Notebook: mutations in a 63-residue minibinder against a bacterial transcriptional repressor

Target: a transcriptional repressor from an Anaerolineales bacterium (the chain shown may be one domain of it).
Target sequence: MNNKIPDLTHIRELGFRVTPQRRFILNALAKQDGHTTATDIYQIAQKEMPTLNQATIYRVLDFFCGLNLVTRSDIGGRVVYEFAPDTPHHHLICRHCEQVTVLDDAHFEDLAAHLLAEHGFKADFNHLAIYGVCAHCWDKSM
Starting binder sequence: SRKEVARIMIVELRKLYAQYKAQYDEAQKKEQTAEIKKLLTSLEDNMEQAEAEIEDYQRILRQ

The predicted pose of the binder on its target:
């Protein structure tokens, strides 16, 4: 575990190559504490893999998102990346304090059923960002 | 479409591969200092990445 690069076995099992750039970016995500930007990865790369440019970083991150290994969120106009959980997760994001609360997918079962029944749409709630006001921020006057 | 995007990306990735190969060939002509050896390794890695991405887009075309 301490020396194991996470999720590389999954990439190989799907028939994709584990390139040095893909390995580097996975390791960079593992070293960050949660929400990582492409700029964070680029800054690390300038010291350790200087020929890795931003365009390659975005393409590799998009590749990982397509495999559900990494999730992408827009938080306050920043695009952040993190390892995907074993099950889909959704985020409640307070627009006042920016606190993030994680919701599992089960809370959207009724909505999925409605979309299918009324609109013929098989929804994919892989990862949602739901903006609002947390209890601390709206309940402050109480 | 996904297939149209894949065709475009393969063309662009082949151009990128050729750019890395040209840089690699030029660097091989230089004195093989530690800096040049590091550059050659990085260019090899970049060519491998471009090849892998081309392969990935080619899988989309076969679907």
């Amino acid at each position: 575990m301490n020396n194991k690069i996470p999720d590389l076995t999954h990439i190989r099992e799907l028939g994709f190559r584990v390139t040095p750039q893909r390995r580097f970016i996975l390791n960079a995500l593992a070293k960050q504490d949660g929400h990582t930007t492409a700029t964070d990865i680029y800054q690390i790369a300038q010291k350790e893999m200087p020929t890795l440019n931003q365009a390659t970083i975005y393409r590799v991150l998009d590749f990982f998102c397509g495999l559900n290994l990494v999730t992408r969120s827009d938080i306050g106009g920043r695009v952040v990346y993190e390892f995907a959980p074993d099950t889909p997760h959704h985020h409640l994001i307070c627009r006042h304090c920016e606190q993030v609360t994680v919701l599992d997918d089960a809370h959207f079962e009724d909505l999925a059923a409605h979309l299918l029944a009324e609109h013929g749409f098989k929804a994919d709630f892989n990862h949602l960002a739901i903006y609002g006001v947390c209890a601390h921020c709206w309940d402050k006057s109480m | 479409s996904r297939k149209e995007v894949a065709r475009i990306m393969i063309v662009e990735l082949r151009k990128l591969y050729a750019q890395y190969k040209a840089q690699y060939d030029e660097a091989q002509k230089k004195e093989q200092t530690a800096e040049i050896k590091k550059l050659l390794t990085s260019l090899e890695d970049n060519m491998e990445q471009a090849e892998a991405e081309i392969e990935d887009y080619q899988r989309i075309l076969r679907q």
Structures and outcomes alike are computed, not measured: every statement about binding is a prediction that rests on how a modelled interface is judged.

1. The first variant changes the starting design, which serves as the reference, at two binder positions: leucine 13 to lysine in helix 1, and arginine 59 to histidine in helix 2. Computed binding goes down by a large margin, so the reference stands. There, the side chain of the binder's Arg59 hydrogen-bonds to the backbone of the target's Leu14 and Gly15 and lies against the target's Phe16, while Leu13 only grazes the target's Arg59. The variant has no reliable placement, so its new contacts cannot be read. One possible reason is that Lys13 brings a positive charge towards a target arginine.

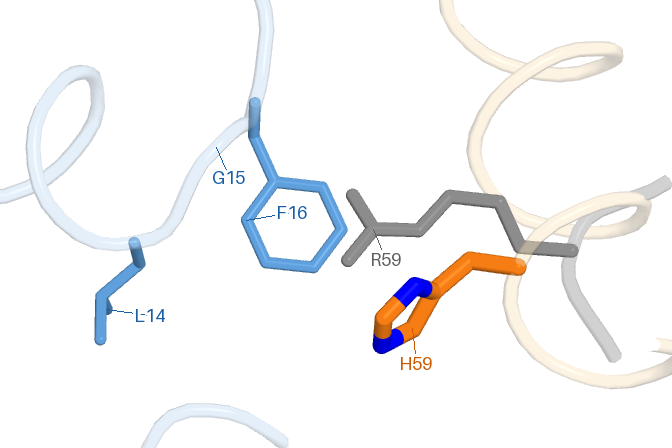
Binder arginine 59 to histidine, with the old side chain in gray, the new one in orange and the target's Leu14, Gly15 and Phe16 in blue. Throughout, dashed lines are the polar contacts of just the one model drawn; the text counts only contacts that most of the models share.

2. Two helix 2 mutations come next: glutamate 51 to isoleucine and glutamate 53 to glutamine. The variant is predicted to weaken binding greatly, and neither mutation is kept. In the reference, Glu51 forms a salt bridge with the target's Arg17, and Glu53 both pairs with and packs against the target's Arg59. The model gives no dependable pose for the variant. Both replacements are uncharged, so the likely cost is the loss of two attractions to arginines, though the pair cannot be separated here.

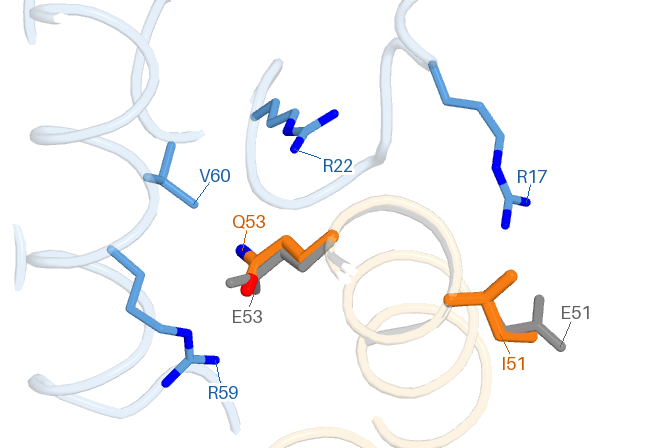
Binder glutamate 53 to glutamine and glutamate 51 to isoleucine, laid onto the earlier design's pose near the target's Arg17, Arg22, Arg59 and Val60.

3. Here aspartate 45 to arginine is combined with aspartate 56 to glutamate, both in helix 2. Predicted affinity decreases plainly, and the reference is unchanged. Asp45 had packed against the target's Pro20, with its backbone hydrogen-bonded to the target's Gln21; Asp56 had paired with the target's Arg22 and touched Phe16. The variant settles in a different pose, where neither new side chain holds a steady contact. Glutamate keeps the negative charge of aspartate, so charge alone does not seem enough at position 56; its extra length may matter.

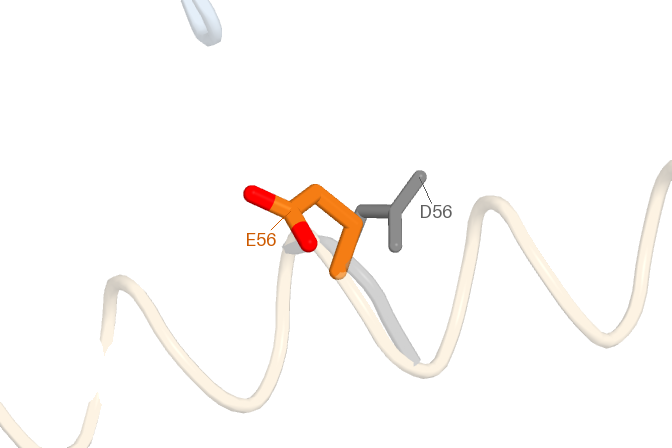
Binder aspartate 56 to glutamate, with the old binder laid onto the new pose and no target residue close enough to be drawn.

4. Glutamate 48 to aspartate and arginine 59 to lysine are both conservative mutations in helix 2, each keeping its charge. Computed binding nevertheless goes down sharply, and the reference remains. Glu48 had rested on the target's Thr19, and the binder's Arg59 had held the backbone of Leu14 and Gly15 and packed on Phe16. No trustworthy pose shows what replaces these contacts. Aspartate is shorter than glutamate and may reach Thr19 less well, but the lysine could equally be responsible.

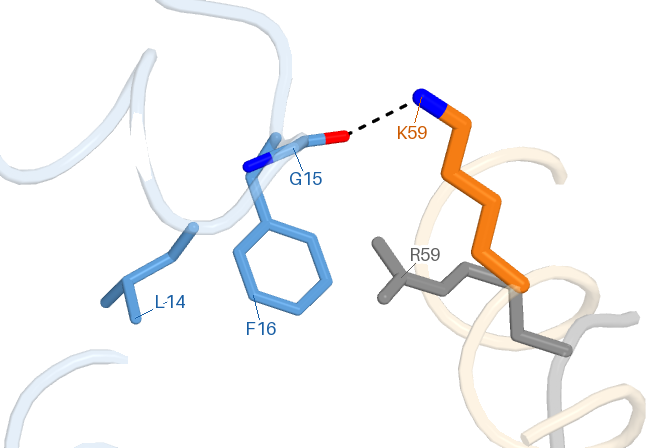
Binder arginine 59 to lysine, beside the target's Leu14, Gly15 and Phe16.

5. This variant carries asparagine 46 to serine and glutamate 48 to tyrosine, on helix 2. It is predicted to strengthen binding, a plain gain, and both mutations pass into the new reference. Asn46 had hydrogen-bonded to the target's Gln21; Ser46 makes only light contact with Gln21 and Thr51. Position 48 gains more: Glu48 met Thr19 alone, whereas Tyr48 packs against Arg17, Thr19 and Pro20. The broad aromatic ring probably helps by covering more of this surface, although the serine is not tested separately.

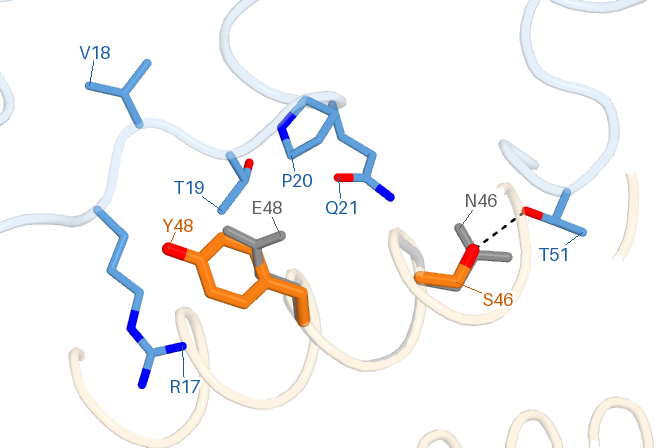
Binder glutamate 48 to tyrosine and asparagine 46 to serine, near the target's Arg17, Val18, Thr19, Pro20, Gln21 and Thr51.

6. Leucine 13 to methionine in helix 1 joins glutamine 49 to phenylalanine in helix 2. Predicted affinity decreases by a wide margin, leaving the reference as it was. Gln49 hydrogen-bonds to the target's Thr19 and packs on Thr19 and Gln21; Leu13 has only a marginal contact with the target's Arg59. The variant cannot be placed confidently. Phenylalanine's side chain cannot hydrogen-bond as glutamine's does, which may be what this polar patch misses.

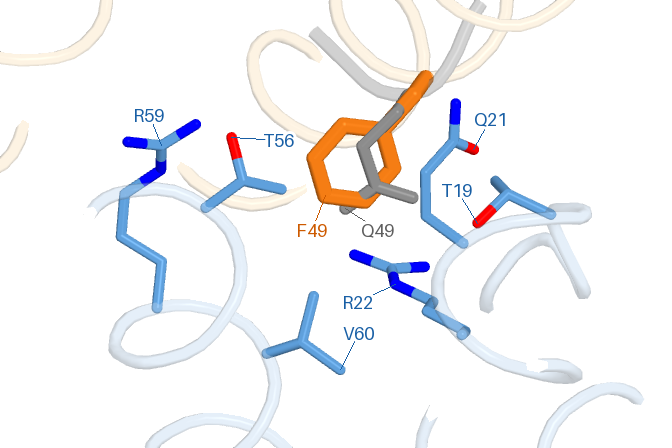
Binder glutamine 49 to phenylalanine, near the target's Thr19, Gln21, Arg22, Thr56, Arg59 and Val60.

7. Both helix 2 glutamates change again, glutamate 51 to tyrosine and glutamate 53 to valine. Computed binding falls far below the reference, which is retained. The salt bridges at stake are those from Glu51 to the target's Arg17 and from Glu53 to the target's Arg59. With the pose uncertain, no new contacts can be assigned. Neither tyrosine nor valine offers the negative charge that suits an arginine, a likely common weakness with the earlier isoleucine and glutamine pair.

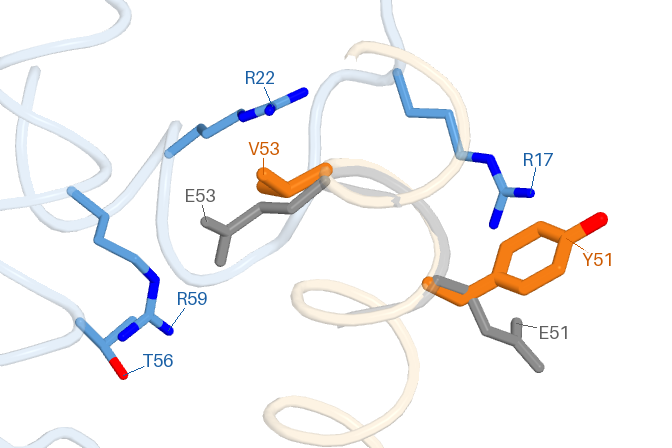
Binder glutamate 53 to valine and glutamate 51 to tyrosine, laid onto the earlier design's pose near the target's Arg17, Arg22, Thr56 and Arg59.

8. Three helix 2 residues change together: serine 42 to tryptophan, glutamine 49 to tryptophan and aspartate 56 to glutamine. The variant is predicted to weaken binding severely, so none is carried forward. In the reference, Ser42 hydrogen-bonds to and packs on the target's Thr51, Gln49 bonds to Thr19, and Asp56 pairs with Arg22. The modelled placement is too uncertain to show their fate. Two bulky tryptophans may not fit where smaller polar side chains sat, but the three effects are entangled.

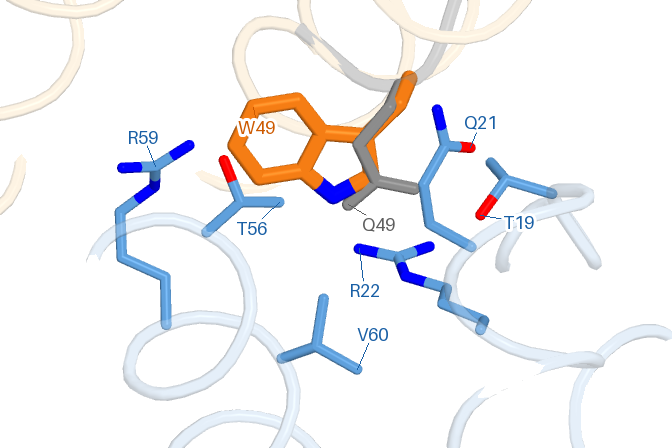
Binder glutamine 49 to tryptophan, laid onto the earlier design's pose near the target's Thr19, Gln21, Arg22, Thr56, Arg59 and Val60.

9. Lysine 38 to arginine, leucine 43 to phenylalanine and glutamate 53 to lysine all fall in helix 2. Predicted affinity decreases heavily; the reference holds. Lys38 and Leu43 have no steady target contact in it, whereas Glu53 pairs with the target's Arg59. The new pose is not reliable. Lys53 would set positive against positive at that arginine, the most plausible source of trouble, though the other two mutations are not excluded.

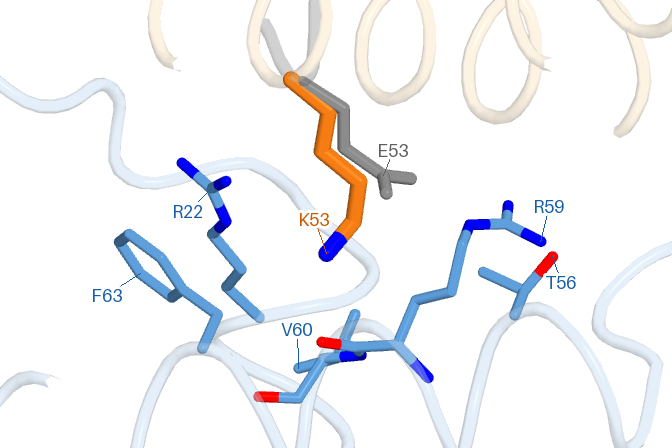
Binder glutamate 53 to lysine, laid onto the earlier design's pose near the target's Arg22, Thr56, Arg59, Val60 and Phe63.

10. Glutamate 51 to arginine, glutamate 53 to tyrosine and aspartate 56 to serine alter three acidic residues of helix 2 at once. Computed binding goes down by a large amount, and the reference is kept. Those acids had paired with the target's Arg17, Arg59 and Arg22 respectively. No secure pose emerges for the variant. Removing three negative charges facing arginines, and adding a positive one, probably turns attraction into repulsion.

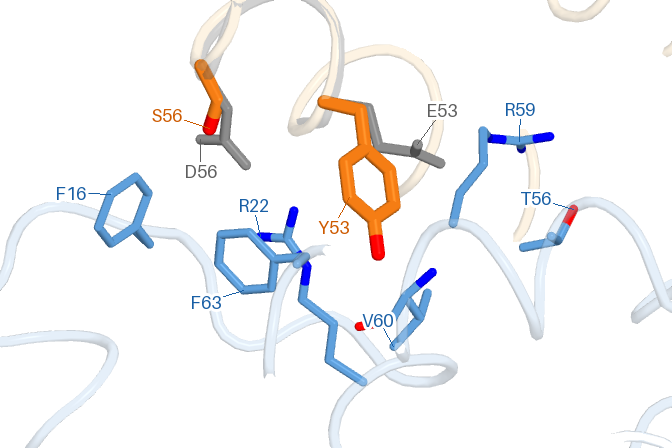
Binder glutamate 53 to tyrosine and aspartate 56 to serine, laid onto the earlier design's pose near the target's Phe16, Arg22, Thr56, Arg59, Val60 and Phe63.

11. Neighbouring helix 2 positions change next: glutamate 55 to leucine and aspartate 56 to proline. Binding is predicted to weaken drastically, and the reference does not move. Glu55 forms a salt bridge with the target's Arg17, while Asp56 pairs with Arg22 and packs on Phe16. The variant's placement is not dependable. Besides removing both charges, the mutations put a proline within a helix, where it tends to disrupt the fold; that may be the larger harm.

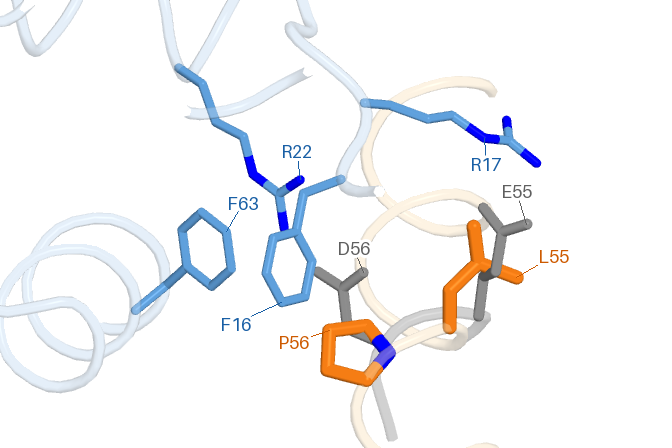
Binder aspartate 56 to proline and glutamate 55 to leucine, laid onto the earlier design's pose near the target's Phe16, Arg17, Arg22 and Phe63.

12. Leucine 13 to isoleucine is a small change in helix 1; glutamate 51 to leucine, in helix 2, is a larger one. Predicted affinity drops a long way, and both are discarded. Leu13 has only a fleeting contact with the target's Arg59, but Glu51 holds a salt bridge with Arg17. Where the new side chains would sit is unclear. Leucine cannot replace that charge pairing, so position 51 is the likelier cause, without being proved by this pair.

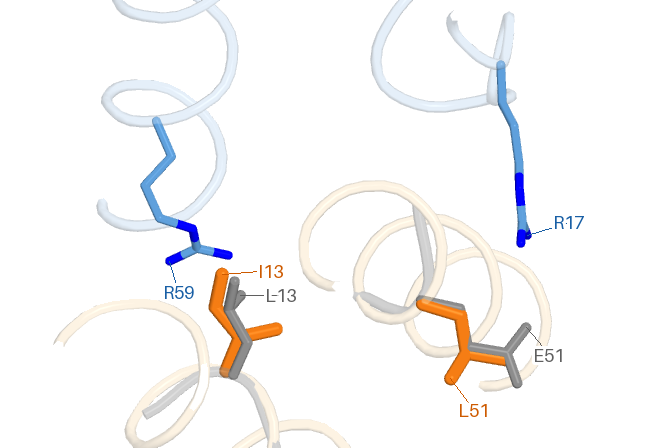
Binder glutamate 51 to leucine and leucine 13 to isoleucine, laid onto the earlier design's pose near the target's Arg17 and Arg59.

13. On helix 2, alanine 52 to leucine accompanies arginine 59 to phenylalanine. Computed binding is much lower than the reference's, so the reference continues. Ala52 packs on the target's Arg17, and the binder's Arg59 reaches the backbone of Leu14 and Gly15 while covering Phe16. The model finds no convincing pose. Leucine is bulkier than alanine and may crowd Arg17, but the phenylalanine changes in the same step and could also be at fault.

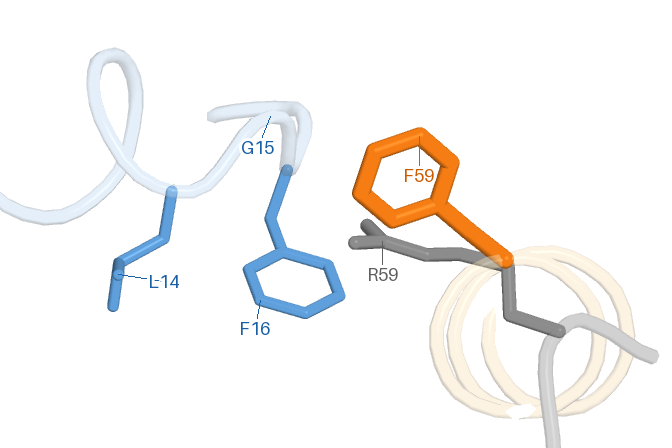
Binder arginine 59 to phenylalanine, beside the target's Leu14, Gly15 and Phe16.

14. The next variant takes tyrosine 17 to histidine in helix 1, with tyrosine 48 to glutamate and arginine 59 to methionine in helix 2. It is predicted to strengthen binding plainly, and all three mutations enter the new reference. His17, like Tyr17, has no steady target contact. Glu48 keeps packing on Pro20 but gives up Arg17 and Thr19; Met59 keeps Phe16 but loses the backbone hydrogen bonds. Elsewhere, Asp45 gains packing on Met49 but loses its backbone bond to Gln21, which Ser46 now hydrogen-bonds. These mixed changes do not fully explain the gain; Met59's nonpolar match to Phe16 may contribute.

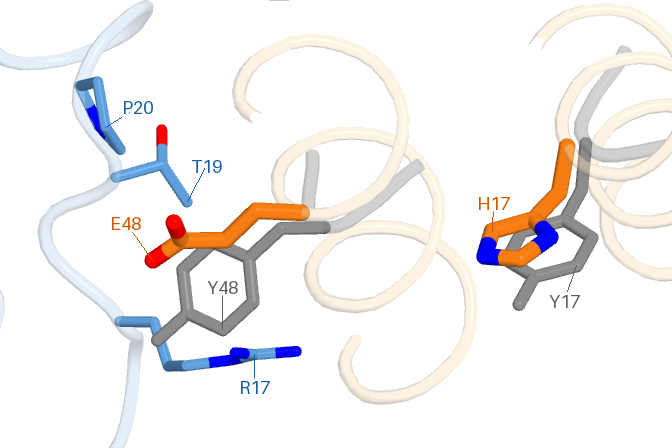
Binder tyrosine 48 to glutamate and tyrosine 17 to histidine, with the target's Arg17, Thr19 and Pro20.

15. Lysine 38 to tyrosine, serine 46 to threonine and glutamine 49 to leucine are introduced together in helix 2. Computed binding goes down greatly, and the reference stays. This time the contacts can be read. Tyr38 packs on the target's Pro50 but loses Lys38's hydrogen bond to the backbone of Lys47. Thr46 merely brushes Gln21 and Thr51, which Ser46 had hydrogen-bonded. Leu49 still packs on Thr19 and Gln21, and adds Arg22, but lacks the bond to Thr19. Unchanged Ser42 also loses its hydrogen bonds to Thr51. The added packing probably does not repay the lost polar contacts.

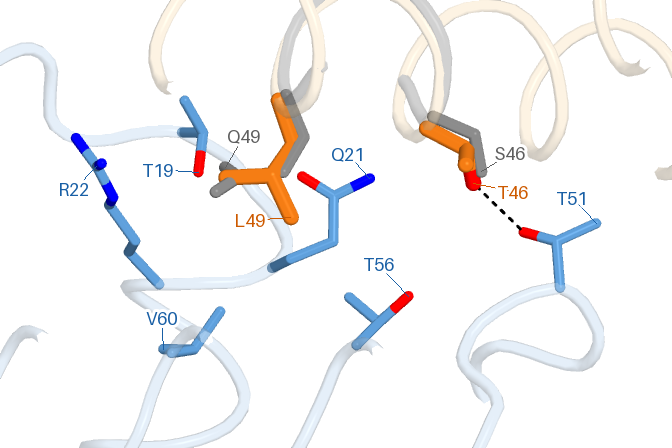
Binder glutamine 49 to leucine and serine 46 to threonine, with the old binder laid onto the new pose near the target's Thr19, Gln21, Arg22, Thr51, Thr56 and Val60.

16. Leucine 13 to glutamate, in helix 1, is paired with aspartate 45 to arginine, in helix 2. Predicted affinity decreases strongly, and neither mutation is adopted. Leu13 lies at the fringe of the target's Arg59; Asp45 packs on Pro20 and Met49. The variant's pose is unreliable. Glu13 might have been expected to attract Arg59, so the long, charged Arg45 beside two nonpolar residues is a reasonable suspect, but only that.

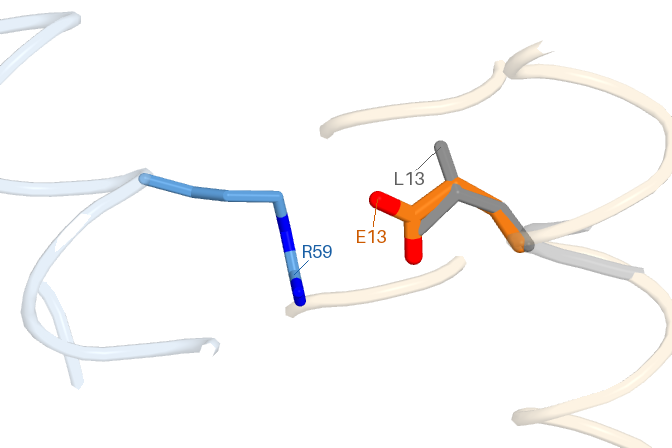
Binder leucine 13 to glutamate, laid onto the earlier design's pose near the target's Arg59.

17. Leucine 16 to tyrosine changes helix 1, and glutamate 48 to aspartate changes helix 2. The variant is predicted to weaken binding by a wide margin; the reference persists. Leu16 has only a slight contact with the target's Arg59, and Glu48 packs on Pro20. No firm pose is available for comparison. The shorter aspartate may fall short of Pro20, though the bulk added at position 16 is not ruled out.

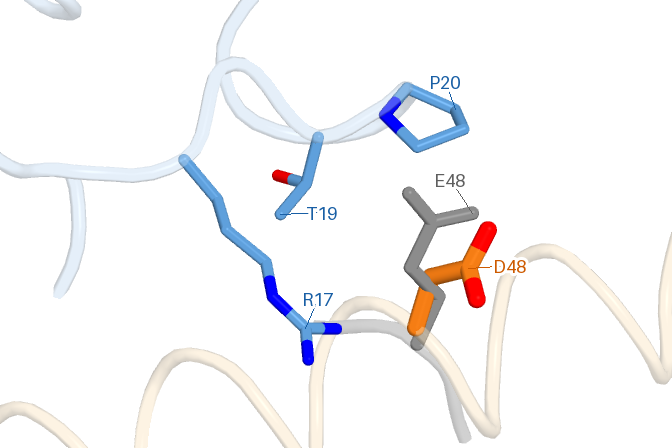
Binder glutamate 48 to aspartate, near the target's Arg17, Thr19 and Pro20.

18. Aspartate 45 to alanine, glutamate 51 to phenylalanine and aspartate 56 to glycine alter helix 2 in three places. Computed binding goes down severely, and all three are dropped. Asp45 had packed on the target's Pro20 and Met49, Glu51 had paired with Arg17, and Asp56 with Arg22. The variant is not placed with confidence. Losing two salt bridges is a likely cost; glycine's tendency to loosen helices could add to it.

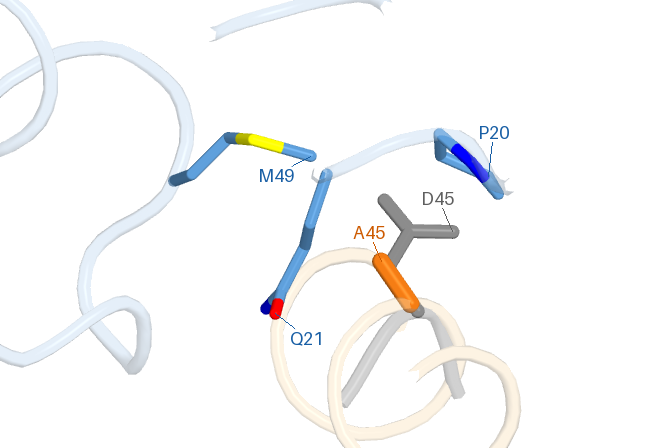
Binder aspartate 45 to alanine, laid onto the earlier design's pose near the target's Pro20, Gln21 and Met49.

19. Aspartate 45 to tryptophan and isoleucine 60 to valine, both in helix 2, make up this variant. Computed binding goes up plainly, and both mutations are carried forward. Trp45 packs on the same target residues as Asp45 did, Pro20 and Met49, while position 60 has no steady target contact before or after. Tryptophan's large aromatic surface probably suits these nonpolar neighbours better than a small charged group, though valine's share is not isolated.

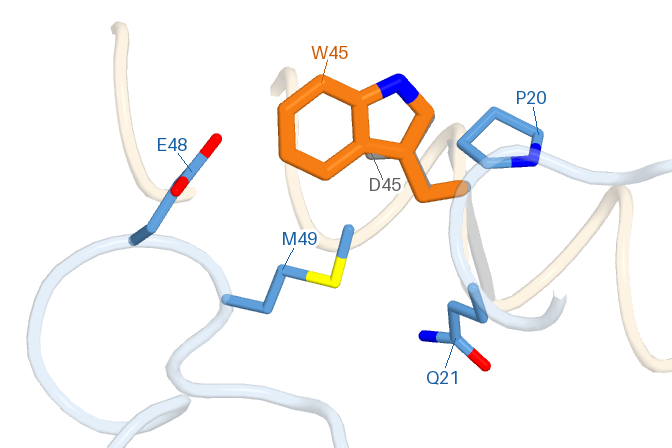
Binder aspartate 45 to tryptophan, near the target's Pro20, Gln21, Glu48 and Met49.

The last variant is the overall best, with computed binding far above the starting design's. It differs from the start by His17, Trp45, Ser46, Met59 and Val60.
Final binder sequence: SRKEVARIMIVELRKLHAQYKAQYDEAQKKEQTAEIKKLLTSLEWSMEQAEAEIEDYQMVLRQ

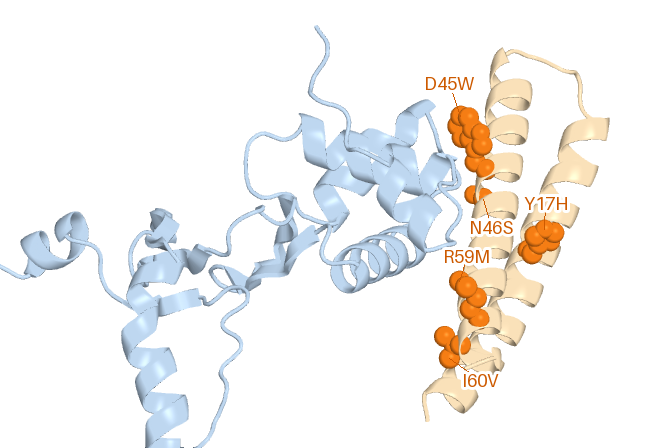
The whole final complex, with the target in pale blue, the binder in pale orange and the side chains that differ from the start as orange spheres.

What this target wants from a binder is, by these predictions, a helix with acids facing its arginines and nonpolar or small polar side chains elsewhere. Binder positions 51 and 55 pair with the target's Arg17, position 53 with Arg59 and position 56 with Arg22. The predictions favor glutamate at 51, 53 and 55 and aspartate at 56: every replacement tried there lowers computed binding, although always alongside other mutations. Even glutamate at 56 accompanies a loss.

Position 45 faces Pro20 and Met49, where tryptophan appears in a gain and arginine and alanine only in losses. Position 59 meets Phe16, and methionine is favored there over histidine, lysine or phenylalanine. Positions 42, 46 and 49 seem to want modest polar side chains, serine, serine and glutamine, which hydrogen-bond around Thr19, Gln21 and Thr51. Position 48 is less settled: tyrosine and glutamate each appear in a gain, aspartate only in losses.

The predictions advise against removing or reversing the acids, putting proline or glycine at position 56, or trading Gln49 for a nonpolar or aromatic side chain. Because no mutation was tested alone, these are preferences to check, not rules.